A nanobody against the putative septation protein SpoVG

The starting design was a nanobody that lay against a helix of the bacterial protein SpoVG, holding it with CDR2 and CDR3 while CDR3 also reached the neighboring acidic loops. All structures and changes in binding described here came from computation, not experiment.

Target sequence: MKITDVKVFLRESNQLKAFVNIVIDDAFIIRNIKVIEGENGLFIAMPSRRLSSGEYRDIAHPINTETRNYIEQTIIEKYKEVLKEALDAAESSEEAKHSYDEEE

Starting nanobody: QVQLQESGGGLVQAGGSLRLSCAASGHTVSTSNNGWFRQAPGKEREFVGAIFGSTDVTSYADSVKDRFTISRDNAKNTVYLEMNNLKPEDTAVYYCAARRRPRFRVRRAEGYNYWGQGTQVTVSS

Predicted starting complex, target first:
């Protein structure tokens, strides 16, 4: 199994850092993977739905550790690349609009 | 109350190195945006570099890229600026800055809410 494309959609949230779509073997797409800030660093959450009990259940997920680590490492590496590009570019897109910025 | 205090400035010969420290209190450096800016006499404050939130992702001004490195020591709640191969044009007052809630606008002074008092770096030719 090979990830053949990774698309990252950055978020400016404290915990939710990005949504991610991956393509497997140029043939299968998984959408709405999340990059999340945890207490021990970044991790991924697979797409899930909320059950009537209030619990969440993954609708797509790896079933072995090797595949889980491969997907997670691939996504986090791409996330950092896309973030780097956004940080390097940020001043050009917002220079005229920022008059006041408050700490939450 | 957030407070930032720079230290480690001084006089150094061209080609030399210095490491600046920014000790923080009242917020956690490991999860905030932390930036370095500098101001030479008669010039506007300019961006040097920044580190984004809890990531190790950094952005640097072109003039210091590959010579300066930002790092953090989370146990000491301290941000560092390691400056190598210093040049006379690096002479300035260096300021550390912080924003508790990370935003992508890291290269502009307006992207930061808290500022230190500055530390002088002088590079002799």

Residues are numbered sequentially along each chain, not by an antibody scheme. The binder's F52, V57, F104 and V106 gathered around the target's L87, with L83 completing a hydrophobic patch. At the edges, binder S54 and S59 hydrogen-bonded to target E37 and D88, and binder R107 formed a salt bridge with target E91. Each step edited the reference, the best design so far, beginning with this one.

The first step combined F to P at position 52, R to T at 99, and R to K at 100 and 101, and it ranked worse. Proline kept target L87 but lost L83. Binder positions 99 and 101 let go of the target's acidic tail, and the pose shifted.

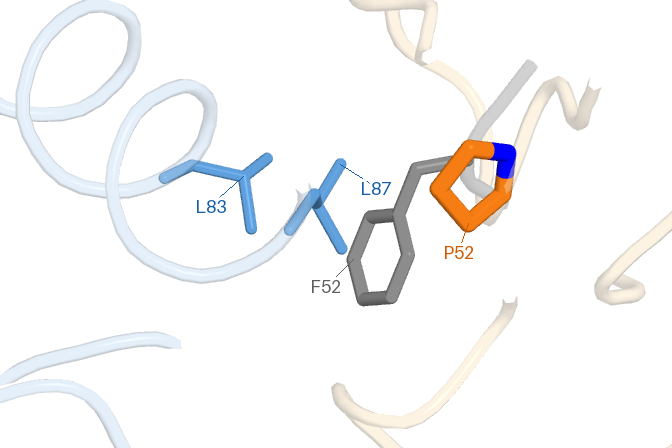
F to P at position 52 beside target L83 and L87, with the old side chain gray, the new one orange and target residues blue. Dashes in these pictures mark polar contacts in a single prediction; the description keeps to bonds found in a majority of the models.

With S to P at position 59, R to N at 101, E to Y at 110 and Y to F at 114, predicted affinity fell sharply. No reliable binding geometry emerged. Proline lacks the hydroxyl that had bonded to target D88, one possible cost among several.

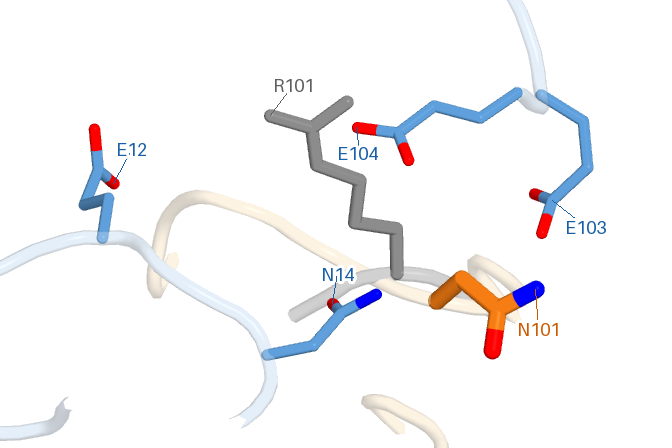
R to N at position 101, overlaid on the earlier pose, near target E12, N14, E103 and E104.

F to W at position 104, R to W at 107 and Y to H at 114 were computed to be highly unfavorable. The binder could not be placed with confidence. Tryptophan may have crowded the site by target L10 and L83, and it could not replace the salt bridge to target E91.

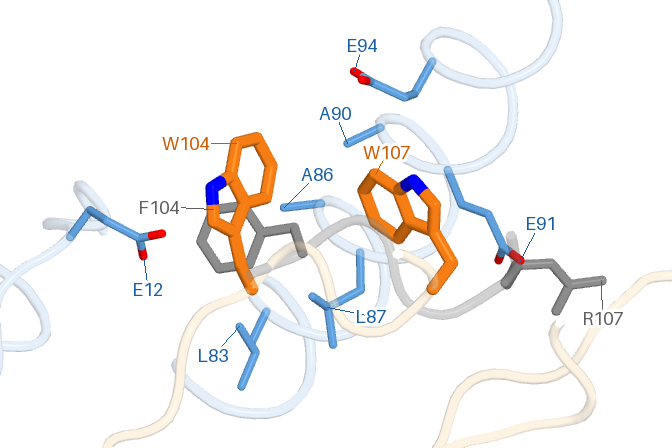
F to W at position 104 and R to W at 107, with target E12, L83, L87 and E91.

After V to F at position 57, R to E at 99 and E to Y at 110, the modelled interaction was much weaker. The binder moved, and its new phenylalanine missed target L87. Position 99 lost its hydrogen bond to the target's tail, whose acidic residues would be expected to repel glutamate.

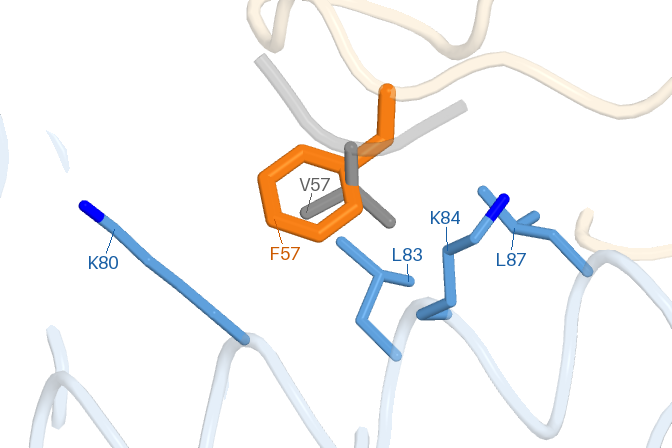
V to F at position 57, with target K80, L83, K84 and L87.

The next step, V to A at position 57, T to R at 58, F to M at 104 and R to L at 108, ranked far worse. Methionine preserved the phenylalanine's packing partners, but alanine reached only target L83. The backbone hydrogen bonds from positions 58 and 104 disappeared, as did the salt bridge to target E91.

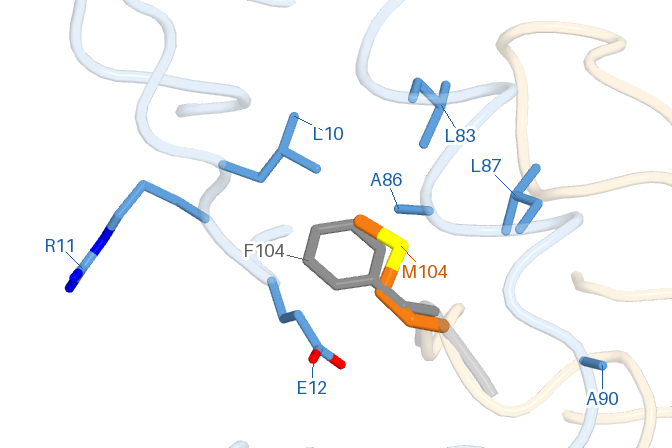
F to M at position 104, with target L10, E12, L83 and L87.

S to G at position 59, F to N at 104, R to K at 105 and Y to T at 114 were predicted to destabilize the complex greatly. In a shifted pose, asparagine hydrogen-bonded to target R11, K17 and Y79. These gains apparently could not offset lost packing on target L87 and the lost bond to D88.

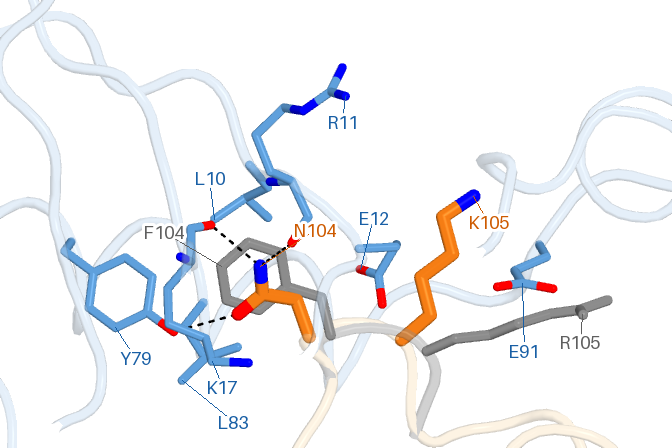
F to N at position 104 and R to K at 105, with the old binder overlaid on the new pose, near target R11, E12, K17 and Y79.

Predicted affinity dropped steeply with S to A at position 54, S to G at 59, R to G at 100 and E to Y at 110. The hydroxyls that had bonded to target E37 and D88 were gone, but the pose was too uncertain to assign a cause.

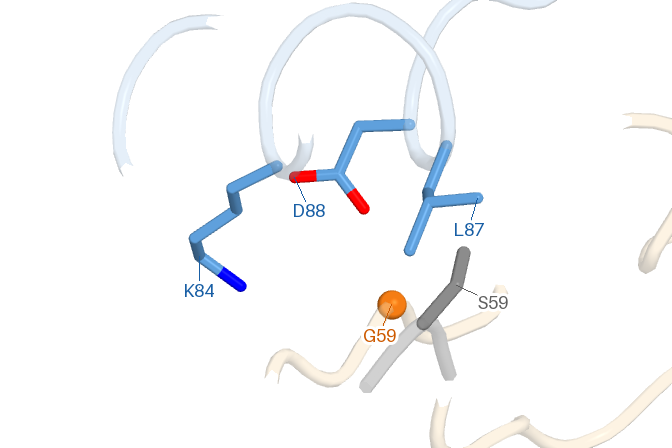
S to G at position 59, with target K84, L87 and D88.

A variant with F to I at position 52, F to R at 104, V to S at 106 and R to L at 108 ranked far worse. It found no dependable pose. Charged and polar groups had replaced side chains covering the target's leucines, probably a poor match for that surface.

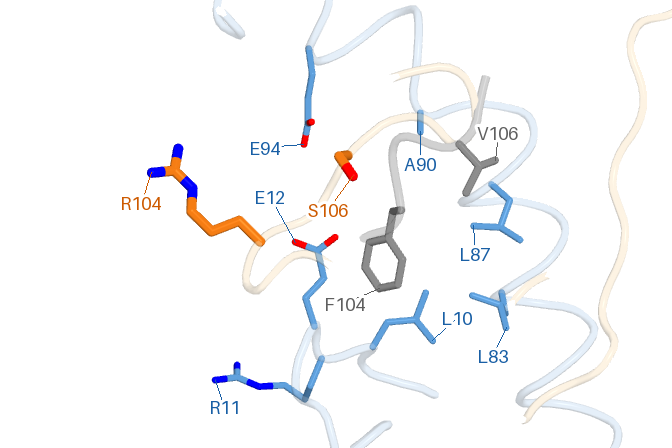
F to R at position 104 and V to S at 106, overlaid on the earlier pose, near target L10, L83 and L87.

S to L at position 54, T to A at 58, S to M at 59 and R to V at 100 made the modelled interaction far weaker. Leucine settled against target E37 and G41, and methionine against the helix. However, the bond to target D88 was lost, the pose moved, and binder V57 and V106 left target L87.

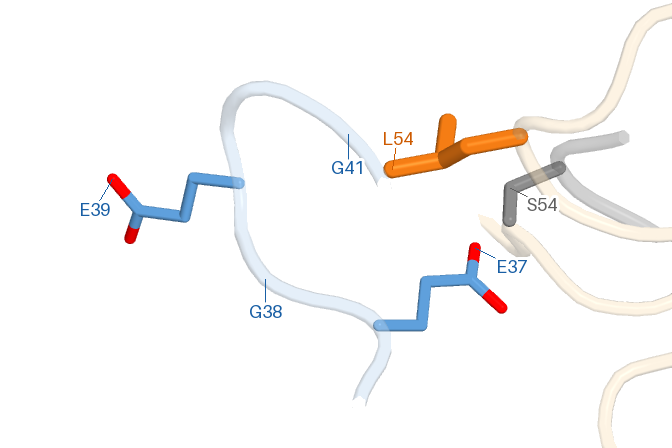
S to L at position 54, with target E37, G38, E39 and G41.

Together, S to K at position 54, V to D at 57 and R to K at 103 were computed to be very unfavorable. No credible pose remained. Aspartate may have been costly where valine had rested on target L83 and L87, despite the lysines nearby.

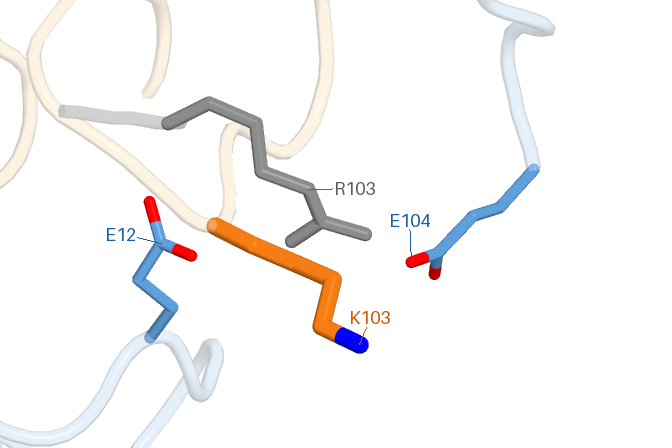
R to K at position 103, overlaid on the earlier pose, near target E12 and E104.

With F to Y at position 52, F to L at 104 and A to P at 109, predicted affinity rose. Tyrosine kept target L83 and L87 covered. Leucine retained target L10 and the backbone bond to E12, while trading L83 and L87 for A86. Proline made no lasting contact but may have stiffened CDR3. The contacts did not single out a cause, and all three edits entered the reference.

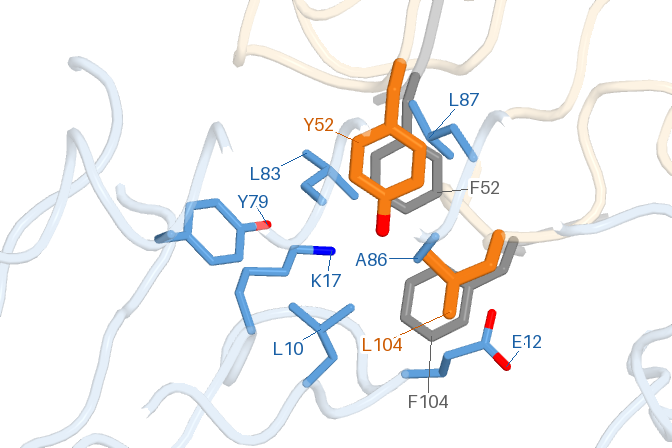
F to L at position 104 and F to Y at 52, with target L10, E12, L83, A86 and L87.

R to M at position 105 left the ranking essentially unchanged. A salt bridge to target E95 gave way to packing on A96, suggesting that this charge was dispensable. The reference kept its arginine.

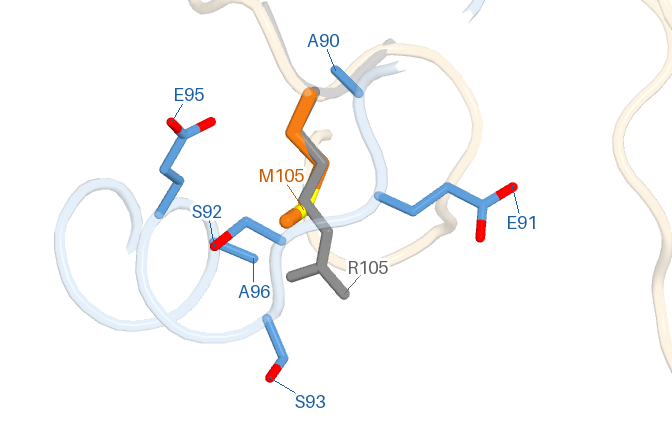
R to M at position 105, with target E95 and A96.

On its own, T to E at position 55 was predicted to destabilize the complex severely. Threonine had rested on target L83, whereas the variant had no trustworthy pose. A negative charge probably suited neither that hydrophobic surface nor the nearby target E37.

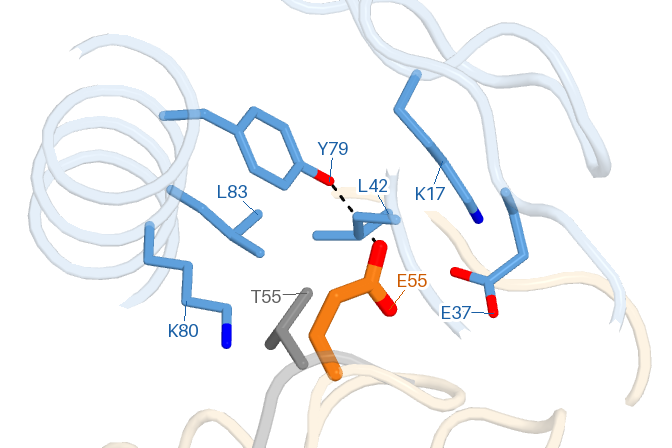
T to E at position 55, with target E37, Y79, K80 and L83.

The modelled interaction grew stronger with S to G at position 54. The serine's hydrogen bond to target E37 vanished, but binder G53 gained a backbone bond to target K17, binder D56 a salt bridge to target K80, and binder R103 a bond to target E12. Glycine's small size and backbone freedom may have let CDR2 seat better. This edit was carried forward.

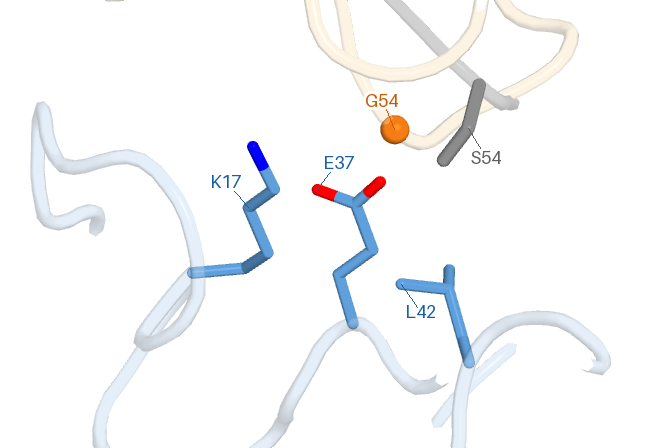
S to G at position 54, with target K17, E37 and L42.

T to V at position 31, G to Y at 53, R to K at 103 and R to S at 107 ranked far worse. The pose became uncertain. Tyrosine may not have fitted where the glycine backbone met target K17, and serine could not keep the salt bridge to target E91.

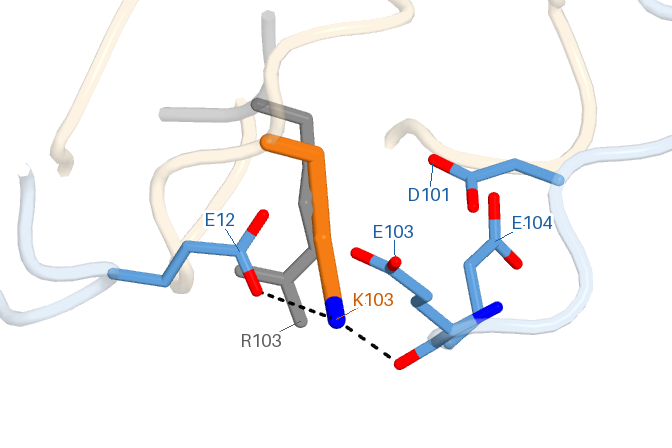
R to K at position 103, with target E12, D101, E103 and E104.

Predicted affinity held roughly steady with R to K at position 100, R to Y at 103 and R to M at 105. Polar links to target E103 and E12 were lost, while new packing on target A96 and Y100 perhaps compensated. The reference stayed as it was.

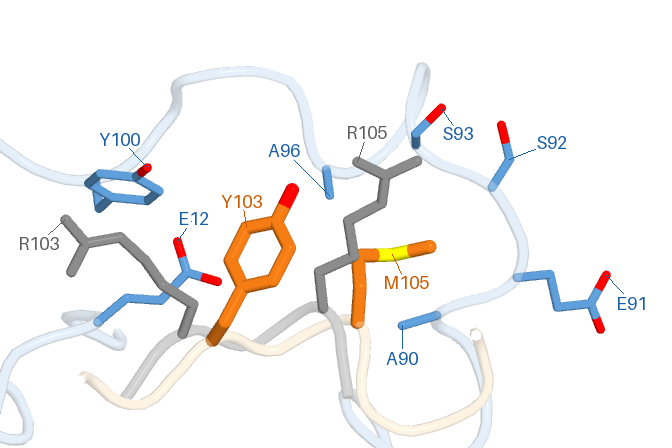
R to Y at position 103 and R to M at 105, with target E12, A96 and Y100.

T to S at position 28, R to S at 103, R to Q at 105 and E to S at 110 were computed to be favorable. Binder S103 hydrogen-bonded to target E12, and binder S110 bonded to target E94, which the former glutamate would have tended to repel. Binder R108 gained a bond to the backbone of target E91, while S28 and Q105 made little or no contact. The four edits were kept as a set.

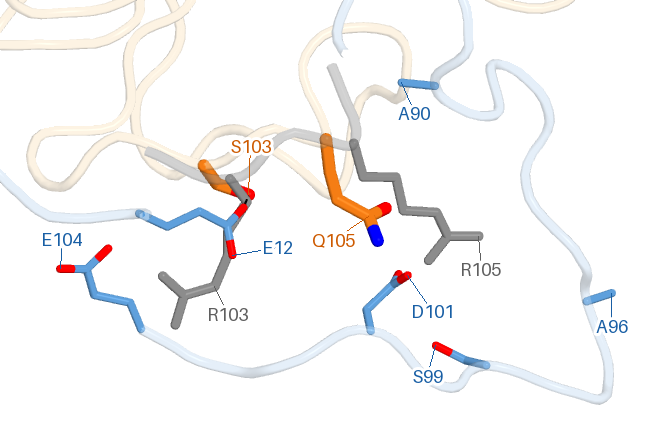
R to Q at position 105 and R to S at 103, with target E12, A96 and D101.

Y to N at position 52, R to K at 101 and S to D at 110 greatly weakened the modelled interaction. Asparagine still met target L83 and L87, though with less nonpolar surface to offer. Lysine lost target E104, and aspartate lost the bonds to target E94, plausibly through repulsion. The salt bridge to target K80 also broke.

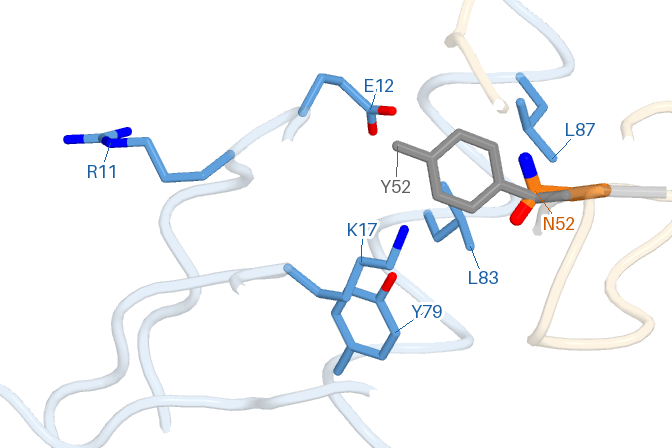
Y to N at position 52, with target Y79, L83 and L87.

A step with Y to T at position 52, T to D at 55 and S to T at 59 ranked far worse. T59 preserved the serine's contacts, but T52 no longer reached target L83. Aspartate hydrogen-bonded to target Y79 yet put a charge against L83, and the salt bridge to target K80 was lost.

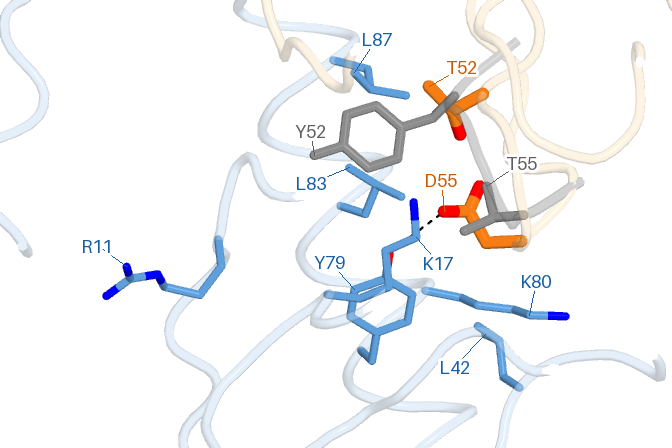
T to D at position 55 and Y to T at 52, with target Y79, K80, L83 and L87.

The best design overall carried S28, Y52, G54, S103, L104, Q105, P109 and S110. It ranked far better than the start, and its interface was predicted with confidence.

Final nanobody: QVQLQESGGGLVQAGGSLRLSCAASGHSVSTSNNGWFRQAPGKEREFVGAIYGGTDVTSYADSVKDRFTISRDNAKNTVYLEMNNLKPEDTAVYYCAARRRPSLQVRRPSGYNYWGQGTQVTVSS

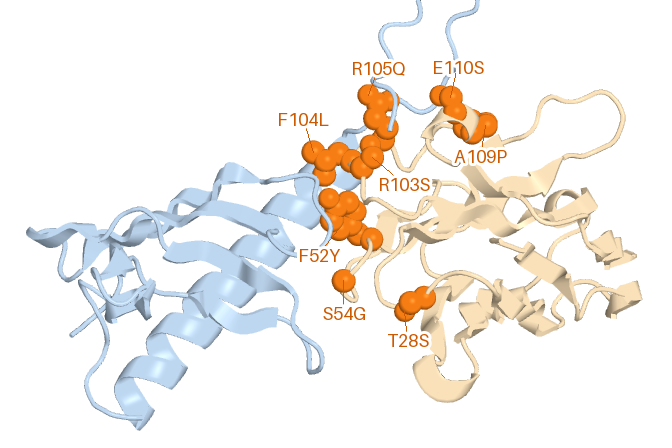
The final complex, with the target pale blue, the binder pale orange and side chains that differ from the start as orange spheres.

The predictions favored a binder that covered the target's L83 and L87 with an aromatic residue at position 52, threonine at 55 and valines at 57 and 106, and that set leucine at 104 against target L10 and A86. Glycine at 54 was the only gain traced to a single edit, and it brought binder G53 and D56 into contact with target K17 and K80. Around this core, serines at 59, 103 and 110 suited target D88, E12 and E94, and arginines at 101, 107 and 108 lay along the acidic loops, while 105 tolerated the loss of its charge.

The clearest thing to avoid was glutamate at position 55. With less certainty, since the edits came in groups, the predictions also disfavored small or polar replacements at 52 and 57, bulky or strongly polar ones at 104, bulk at 53 and 54, and acidic side chains facing the target's acidic loops.